# A nanobody on the toxin YoeB: notes on an interface

The target is the bacterial endoribonuclease YoeB, the toxin of a toxin–antitoxin pair. The binder is a nanobody, numbered sequentially along the chain shown.

Target sequence: MPKVLLSARAFNDFMYWAHNDRKILDKINALLNDIERNGVMNGIGKPERLKHEEGYSRRINDEHRMIYKMKGDVIAVKSCKGHYEDK

Starting binder sequence: QVQLQESGGGLVQAGGSLRLSCAASGSTSRIASMGWYRQAPGKEREFVATIISSGKIYYADSVKGRFTISRDNAKNTVYLQMNSLKPEDTAVYYCAVAVAVEDDDDEFLLYWGQGTQVTVSS

Structure prediction before any mutation:
């Protein structure tokens, strides 16, 4: 199991998906497991490095991305709903 | 830090019942949510149920009406009462607890239990 830290935004996003679309929540969990296994730049969800801040993204689907960074071996999720605009 | 201890799994015939427990210990004063996920062999982990600190409860459609989540705040323990069990409920069930970080109220650390096996035979 990966160690996960959620921002307040990410926690609310998790609860939103638990209420509204559990398949999205299941995908987010698959992405978290994939990051633990394959690291930040390999694996599912089209891994990308952010251009203007520390961190990475994984695609959940066409509409939504998971934005995160690594704090040691902890996956620190910033958000997992909506489209991140990295200028 | 939070430690999670799951119990209550086992083998049961279809139509039967099991009650899972997950006791949280350690730095538990800031628990924001307690819940359950499950993973069948060869499948991704899926959401089952959660209860948040306000008392609001969410269920997966596949378990609604058969499973009941409840919480004992004094013991920091979440329960999953599983009734009318079906072979498709066979999975490892994981407790998941989110805890607000004491020095940063804007962050939550997600803890997972080790999992407990539920096997439903036909």
């Amino acid at each position: 199991m990966p160690k996960v830290l959620l921002s307040a935004r990410a926690f609310n996003d998790f609860m939103y998906w638990a209420h509204n679309d559990r398949k999205i929540l299941d995908k987010i969990n698959a992405l978290l497991n994939d990051i633990e296994r394959n690291g930040v730049m390999n694996g599912i969800g089209k891994p990308e490095r952010l251009k203007h801040e520390e961190g990475y993204s994984r695609r959940i689907n066409d509409e939504h991305r998971m934005i995160y960074k690594m704090k040691g071996d902890v996956i620190a999720v910033k958000s997992c709903k909506g489209h991140y605009e990295d200028k | 830090q939070v430690q999670l201890q799951e119990s209550g799994g086992g083998l049961v015939q279809a139509g039967g019942s099991l009650r899972l427990s997950c006791a949280a210990s350690g730095s538990t004063s800031r628990i924001a949510s307690m819940g359950w996920y499950r993973q069948a062999p060869g499948k991704e982990r899926e959401f089952v149920a959660t209860i948040i600190s306000s008392g609001k409860i969410y269920y997966a459609d596949s378990v609604k009406g058969r499973f009941t989540i409840s919480r004992d705040n004094a013991k920091n323990t979440v329960y999953l009462q599983m009734n009318s069990l079906k072979p498709e409920d066979t999975a490892v069930y994981y407790c998941a607890v989110a805890v607000a970080v004491e020095d940063d109220d804007d962050e939550f650390l997600l803890y997972w239990g080790q999992g407990t096996q539920v096997t439903v035979s036909s």

Structures and outcomes alike are computed, not measured: each candidate is judged from a model of its complex and how sound the interface looks there. Real binding is unknown.

## The site and the starting complex

The site is largely greasy. Target helices present A8, F11, F14, M15, A18 and L25, and an adjoining strand presents V4, L5 and L6. Polar and charged groups, including H19, R22, D26 and N29, are scattered among them.

In the starting model, the binder's CDR3 runs along the target strand: D106, F108 and L110 make backbone-to-backbone hydrogen bonds with A8, L6 and V4. CDR1 residues A32 and S33 touch F11, CDR2 residues I52 and Y58 meet M15 and H19, and framework residue F47 covers A18, R22 and L25. Each candidate below is compared with the template, the best design so far.

## CDR3 along the target strand

The first candidate carries F108W. In the template, F108 sits mid-CDR3, its backbone paired with L6 and its ring against A8 and F11. Following F108W, this binder is predicted to bind the target less tightly. The model no longer places W108 with confidence, so none of the old contacts can be counted on. Tryptophan's extra bulk may be more than this spot accommodates.

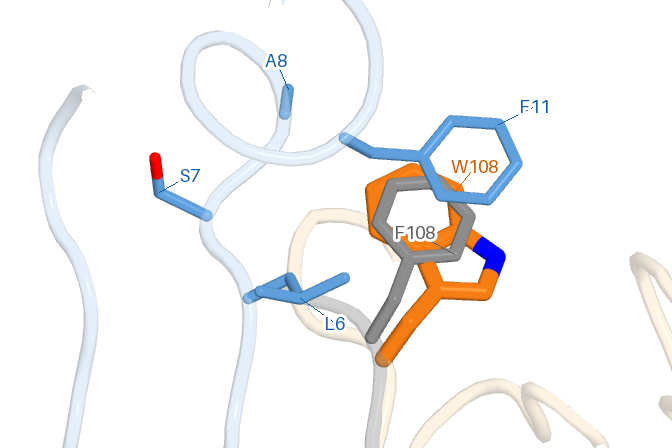
Close-up of F108W near target residues L6, S7, A8 and F11, with the old side chain gray, the new one orange and the target blue. The close-ups each come from a single predicted structure, whose polar contacts are dashed; some don't hold up in repeat predictions, and the text doesn't count them.

The next edit is L110R, near the end of CDR3, where L110 pairs with V4 through its backbone and rests its side chain on the same residue. The predicted effect of L110R on binding is favorable, and the edit joins the template. R110 keeps both V4 contacts, touches L6 and adds a hydrogen bond to N29. Y37 also gains a bond to N29, while F47 loses A18 and Y94 loses M1. A likely reason is that arginine satisfies a polar group while its long chain still covers V4.

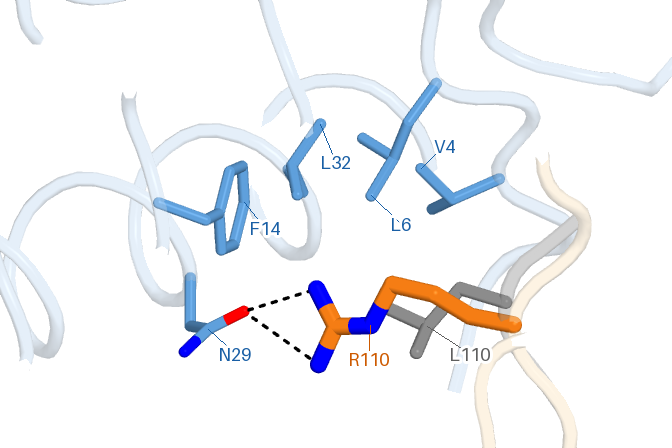
Close-up of L110R near target residues V4, L6, F14, N29 and L32.

R110Y then tests an aromatic residue in place of that arginine, with its V4 and L6 contacts and its bond to N29. What the R110Y variant does to predicted binding, relative to the template, is reduce it sharply. Y110 has no dependable placement in the model. Tyrosine is polar at its tip but lacks arginine's charge, which may matter here.

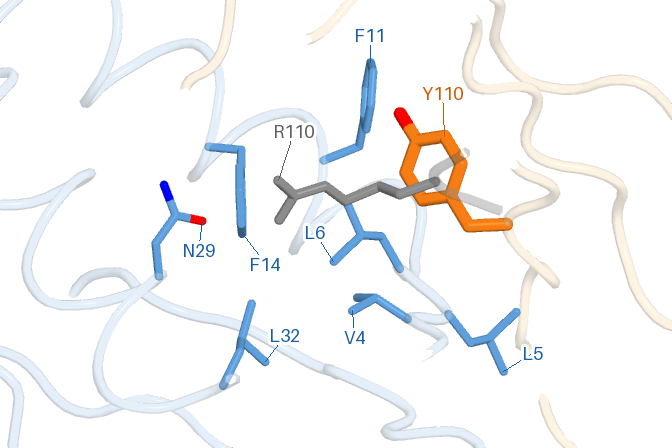
Close-up of R110Y near target residues V4, L5, L6, F11, F14, N29 and L32.

## The two ends of CDR3

A98H changes the start of CDR3, where the small A98 touches only F11. If A98H is engineered into this binder, the target is expected to find it a tighter partner, so H98 enters the template. It reaches L6, F11 and F14, and F47 regains A18, although Y37 gives up its bond to N29. The larger aromatic ring probably covers more of the greasy surface than alanine's methyl group.

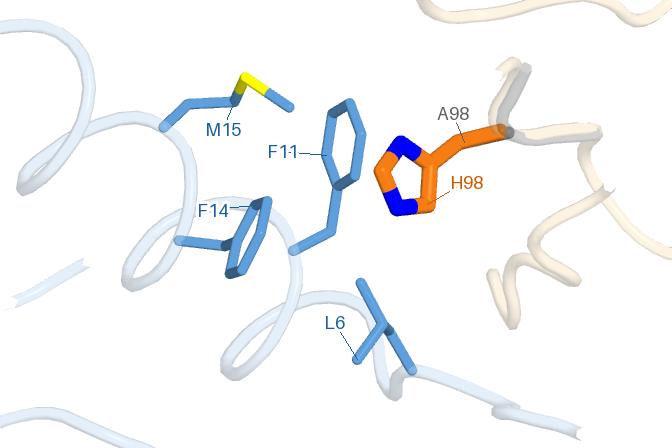
Close-up of A98H near target residues L6, F11, F14 and M15.

With H98 in place, R110L restores the starting leucine at position 110, where R110 holds V4 and bonds to N29. The R110L variant's predicted binding falls far below the template's. L110 is not confidently placed this time. Leucine cannot replace the side-chain hydrogen bond, which is one plausible cost.

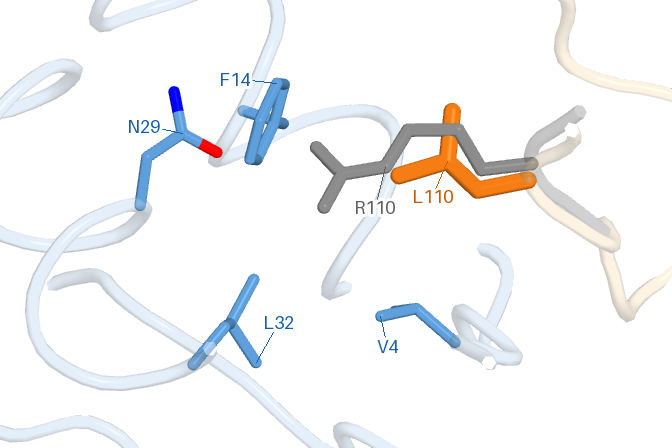
Close-up of R110L near target residues V4, F14, N29 and L32.

R110F puts a purely greasy ring at the same position, replacing the same V4 and N29 contacts. Following R110F, this binder is predicted to bind the target much less tightly. Its pose is also uncertain. Phenylalanine, like leucine, offers N29 no side-chain hydrogen bond.

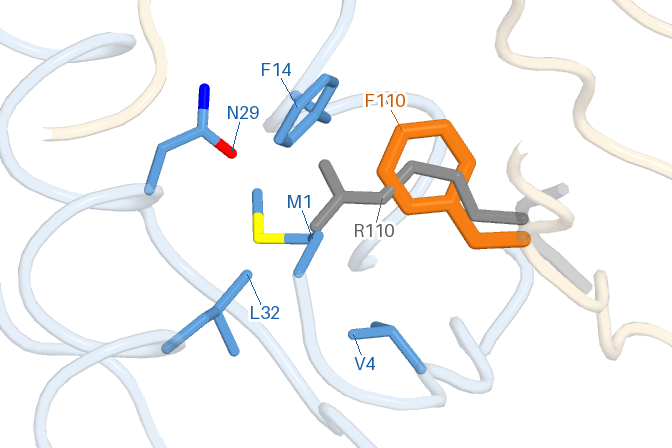
Close-up of R110F near target residues M1, V4, F14, N29 and L32.

## CDR2, CDR1 and the helix face

I52L moves to CDR2, where I52 rests on M15. The predicted effect of I52L on binding is favorable, and L52 is carried forward. It still rests on M15, while H98 loses its touch on L6. The contacts do not explain the gain; the two side chains are equally greasy and differ only in shape.

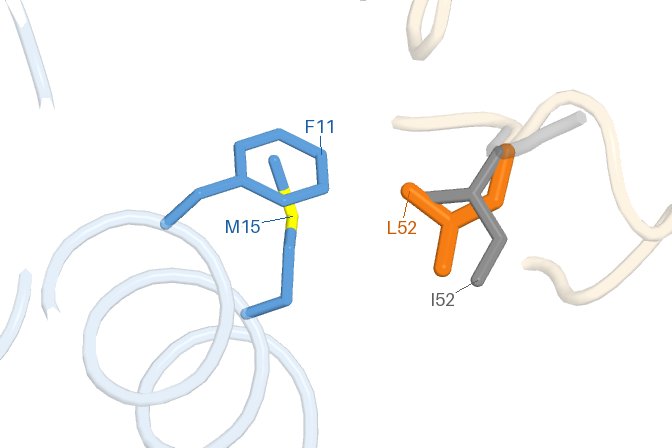
Close-up of I52L near target residues F11 and M15.

S33V alters CDR1, where the small, polar S33 sits against F11. What the S33V variant does to predicted binding, relative to the template, is reduce it. V33 keeps F11 and adds M15, but A32 drops F11 and F47 drops A18. The bulkier side chain may gain its own contact at its neighbors' expense.

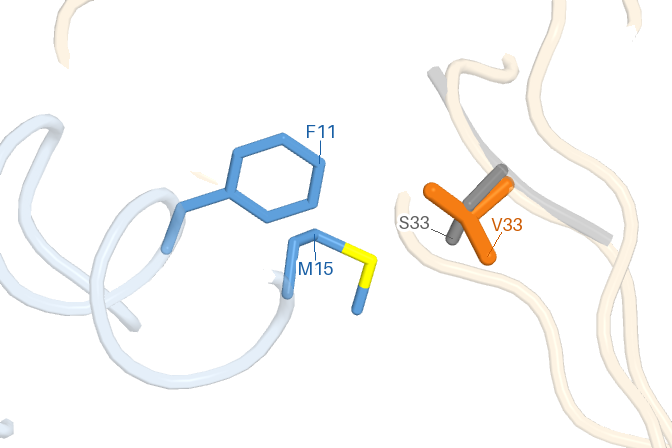
Close-up of S33V near target residues F11 and M15.

F108L returns to mid-CDR3, where F108 pairs with L6 and lies against A8 and F11. If F108L is engineered into this binder, the target is expected to find it a far looser partner. L108 keeps the backbone pairing and F11 but loses A8, and A32 loses F11. Leucine is smaller and has no aromatic ring, so it probably fills this spot less well.

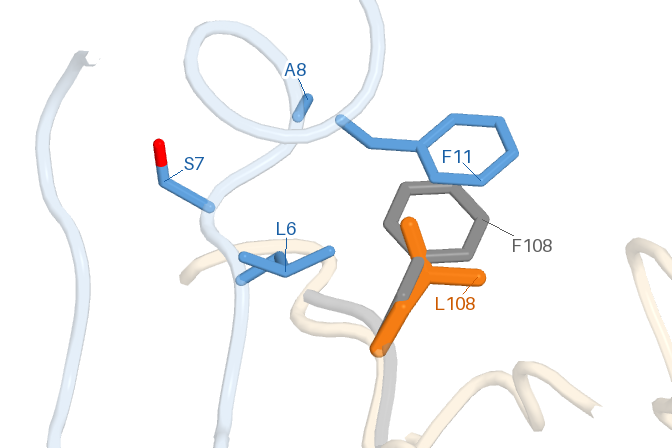
Close-up of F108L near target residues L6, S7, A8 and F11.

Three CDR2 edits come together in L52N/Y58W/Y59H. In the template L52 rests on M15, Y58 covers A18 and H19, and Y59 only grazes R22. The triple variant's predicted binding falls far below the template's. N52 and H59 hold no steady contact. W58 touches M15 and H19 and forms a hydrogen bond to H19, but S33 loses F11 and D61 loses its salt bridge with R22. Polar asparagine is a poor match for M15, though the trio's effects cannot be separated.

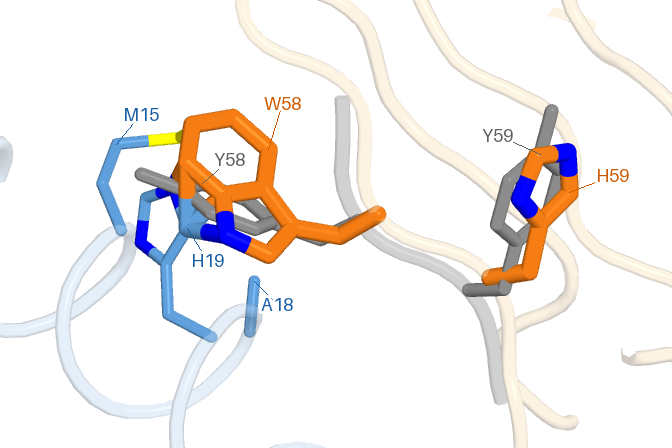
Close-up of Y58W/Y59H near target residues M15, A18 and H19.

## Both ends and the tip of CDR3

R110L is tried once more, now with L52 in the template; R110 still holds V4 and bonds to N29. Following R110L, this binder is predicted to bind the target much less tightly. Here L110 is well placed and keeps both V4 contacts, so the bond to N29 is the only listed loss. That points to arginine's polar end as part of its value.

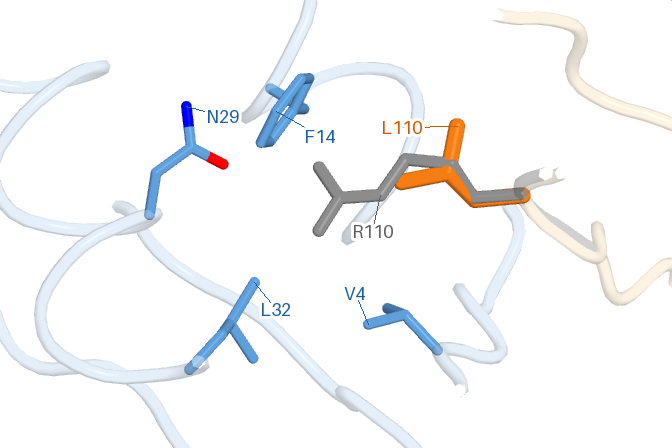
Close-up of R110L near target residues V4, F14, N29 and L32.

The next candidate joins K56S in CDR2 to D105E/D106T in CDR3. K56 has no steady contact, D105 brushes A8, and D106 pairs with A8 through its backbone. The predicted effect of K56S/D105E/D106T on binding is favorable, and all three edits enter the template. Yet the listed contacts are unchanged: S56 remains free, E105 still brushes A8 and T106 keeps the backbone pairing. They do not explain the gain, and no one edit can claim it.

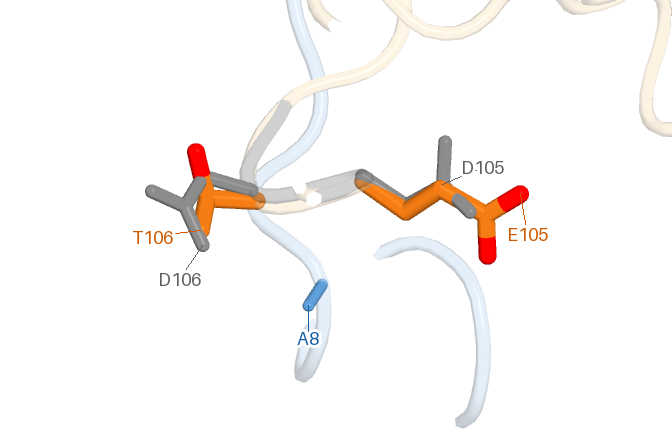
Close-up of D106T/D105E near target residue A8.

R110K keeps a positive charge at position 110, where R110 contacts V4 and N29. What the R110K variant does to predicted binding, relative to the template, is reduce it sharply. K110 retains the backbone pairing and the bond to N29 but loses its side-chain packing on V4. Charge and that one bond are evidently not enough; the lost packing may contribute.

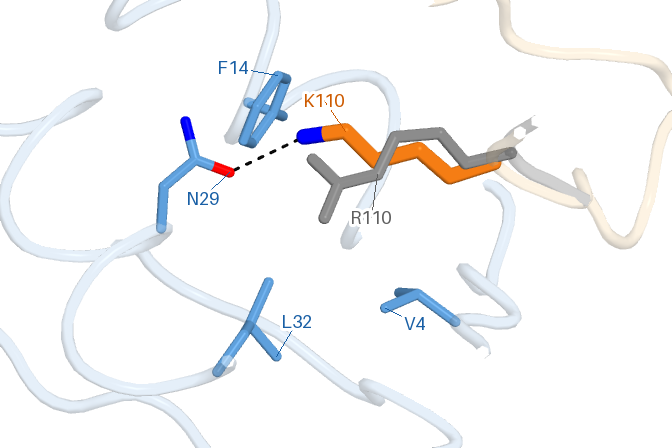
Close-up of R110K near target residues V4, F14, N29 and L32.

A32F/T106H/R110V spans CDR1 and CDR3. A32 touches F11, T106 pairs with A8, and R110 holds V4 and N29. If all three are engineered into this binder, the target is expected to find it a far looser partner. None of the new residues is confidently placed. Valine lacks a polar end for N29, but the shares of the other two edits remain unknown.

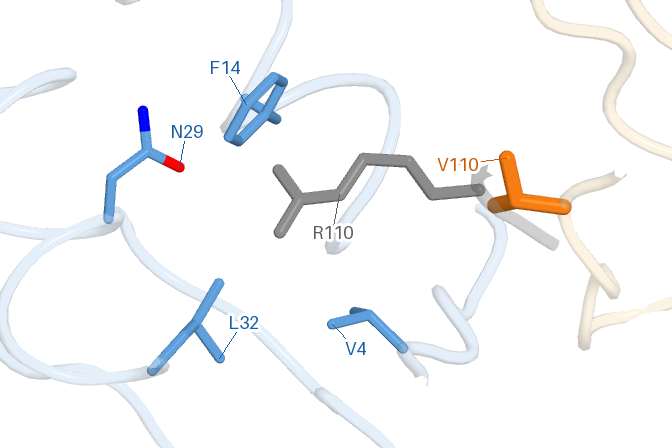
Close-up of R110V near target residues V4, F14, N29 and L32.

## L109 and the wider contact surface

L109F enlarges a CDR3 side chain that rests on L5. The L109F variant's predicted binding roughly parallels the template's, which stays as it is. F109 spreads over K3, V4, L5 and V74. The wider ring finds more surface, but the extra contacts bring no clear gain.

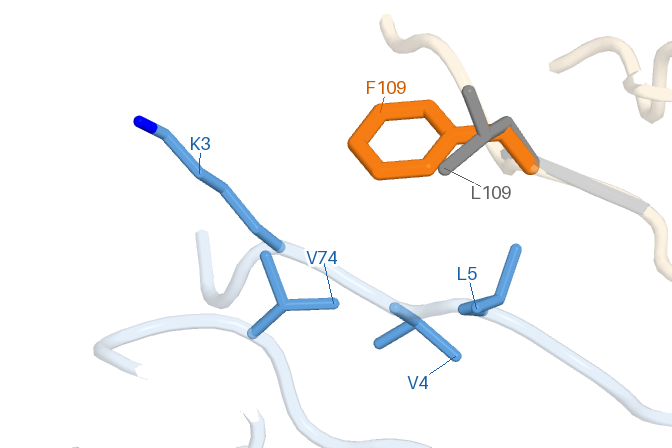
Close-up of L109F near target residues K3, V4, L5 and V74.

R110L now meets the template containing S56, E105 and T106, with R110 still on V4 and bonded to N29. Following R110L, this binder is predicted to bind the target much less tightly. L110 keeps V4 but not N29, and Y37 loses L25. The missing polar contact is again a reasonable suspect.

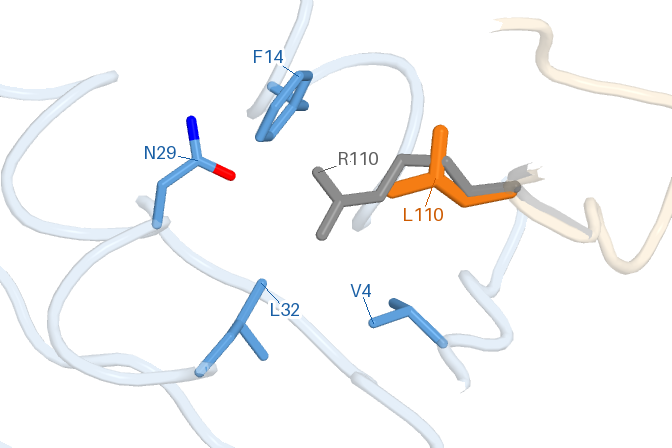
Close-up of R110L near target residues V4, F14, N29 and L32.

S33D/Y58P/F108L edits all three CDRs. S33 touches F11, Y58 covers A18 and H19, and F108 pairs with L6 while packing against A8 and F11. The predicted effect of this trio on binding is about neutral. D33 reaches F11 and M15, P58 keeps its partners, and L108 loses A8. New contacts at M15 and H19, including a hydrogen bond from S56 to H19, may offset losses by Y37 and R110. No edit's share can be isolated.

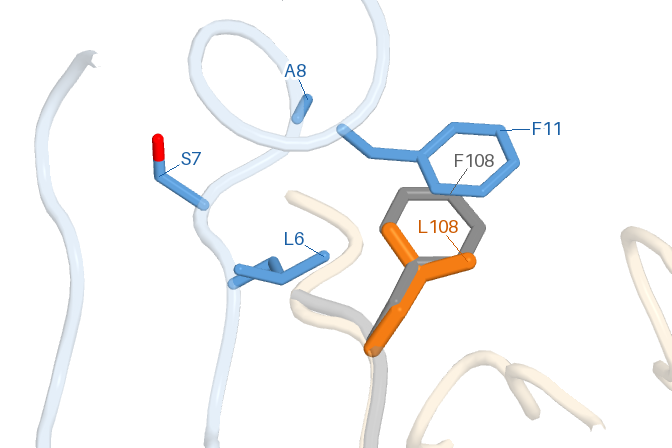
Close-up of F108L near target residues L6, S7, A8 and F11.

L52I restores isoleucine in CDR2, where L52 rests on M15. What the L52I variant does to predicted binding, relative to the template, is essentially nothing. I52 makes the same contact, as expected for two greasy side chains of equal size.

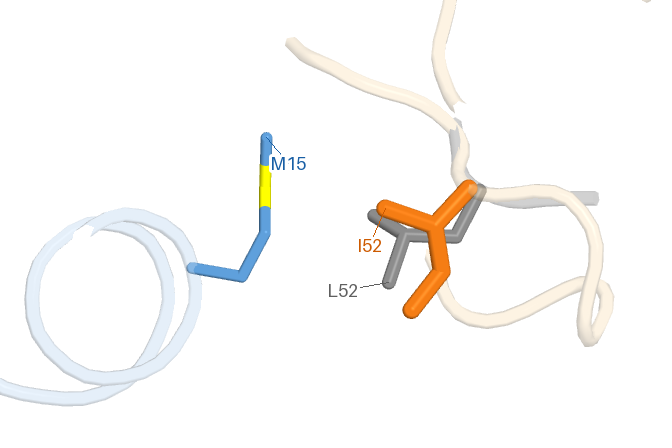
Close-up of L52I near target residue M15.

H98V/L109Y/R110L changes three CDR3 positions. H98 covers F11 and F14, L109 rests on L5, and R110 holds V4 and N29. If the trio is engineered into this binder, the target is expected to find it a far looser partner. V98 loses F14, Y109 keeps L5, L110 loses N29, and Y37 loses L25. R110L alone is already very costly in the models, so the other two edits cannot be judged.

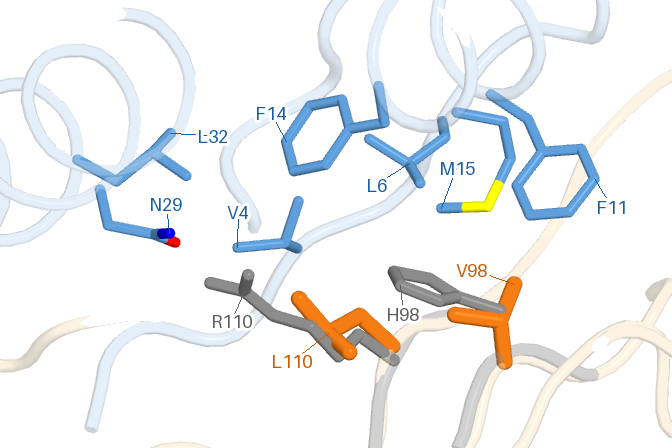
Close-up of R110L/H98V near target residues V4, L6, F11, F14, M15, N29 and L32.

## The complete complex

The best design carries I52L, K56S, A98H, D105E, D106T and L110R, and is predicted to bind far better than the starting nanobody.

Final binder sequence: QVQLQESGGGLVQAGGSLRLSCAASGSTSRIASMGWYRQAPGKEREFVATILSSGSIYYADSVKGRFTISRDNAKNTVYLQMNSLKPEDTAVYYCAVHVAVEDDETEFLRYWGQGTQVTVSS

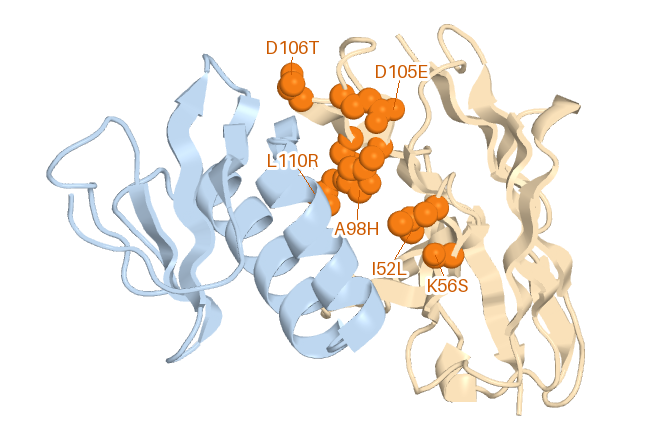
The whole final complex, with the target pale blue, the binder pale orange and the side chains that differ from the start shown as orange spheres.

## What this target wants from a binder

The predictions favor a CDR3 that pairs with the target strand at V4, L6 and A8 while its side chains cover the greasy surface. Position 110 is the most demanding: arginine is favored, and every replacement tried falls far behind, although valine was tested only in company. Leucine keeps V4 without N29, and lysine keeps N29 without the V4 packing, so neither contact alone seems sufficient.

At 108, phenylalanine is favored against A8 and F11; tryptophan and leucine each do worse alone, though leucine is tolerated within one combination. At 98, histidine is favored over alanine for reaching F11 and F14. Position 109 needs a greasy side chain on L5, and leucine and phenylalanine serve about equally.

In CDR2, position 52 suits a greasy residue against M15. Leucine's edge over isoleucine appears in one template and vanishes in a later one, while asparagine appears only in a failed trio. At 33, small serine is favored over valine; aspartate is unresolved. The joint gain from S56, E105 and T106 is worth keeping, but its source is unknown.

Best avoided, on these predictions, are losing arginine at 110, resizing the ring at 108 without compensation, and adding bulk in CDR1 that disturbs its neighbors' hold on F11 and A18.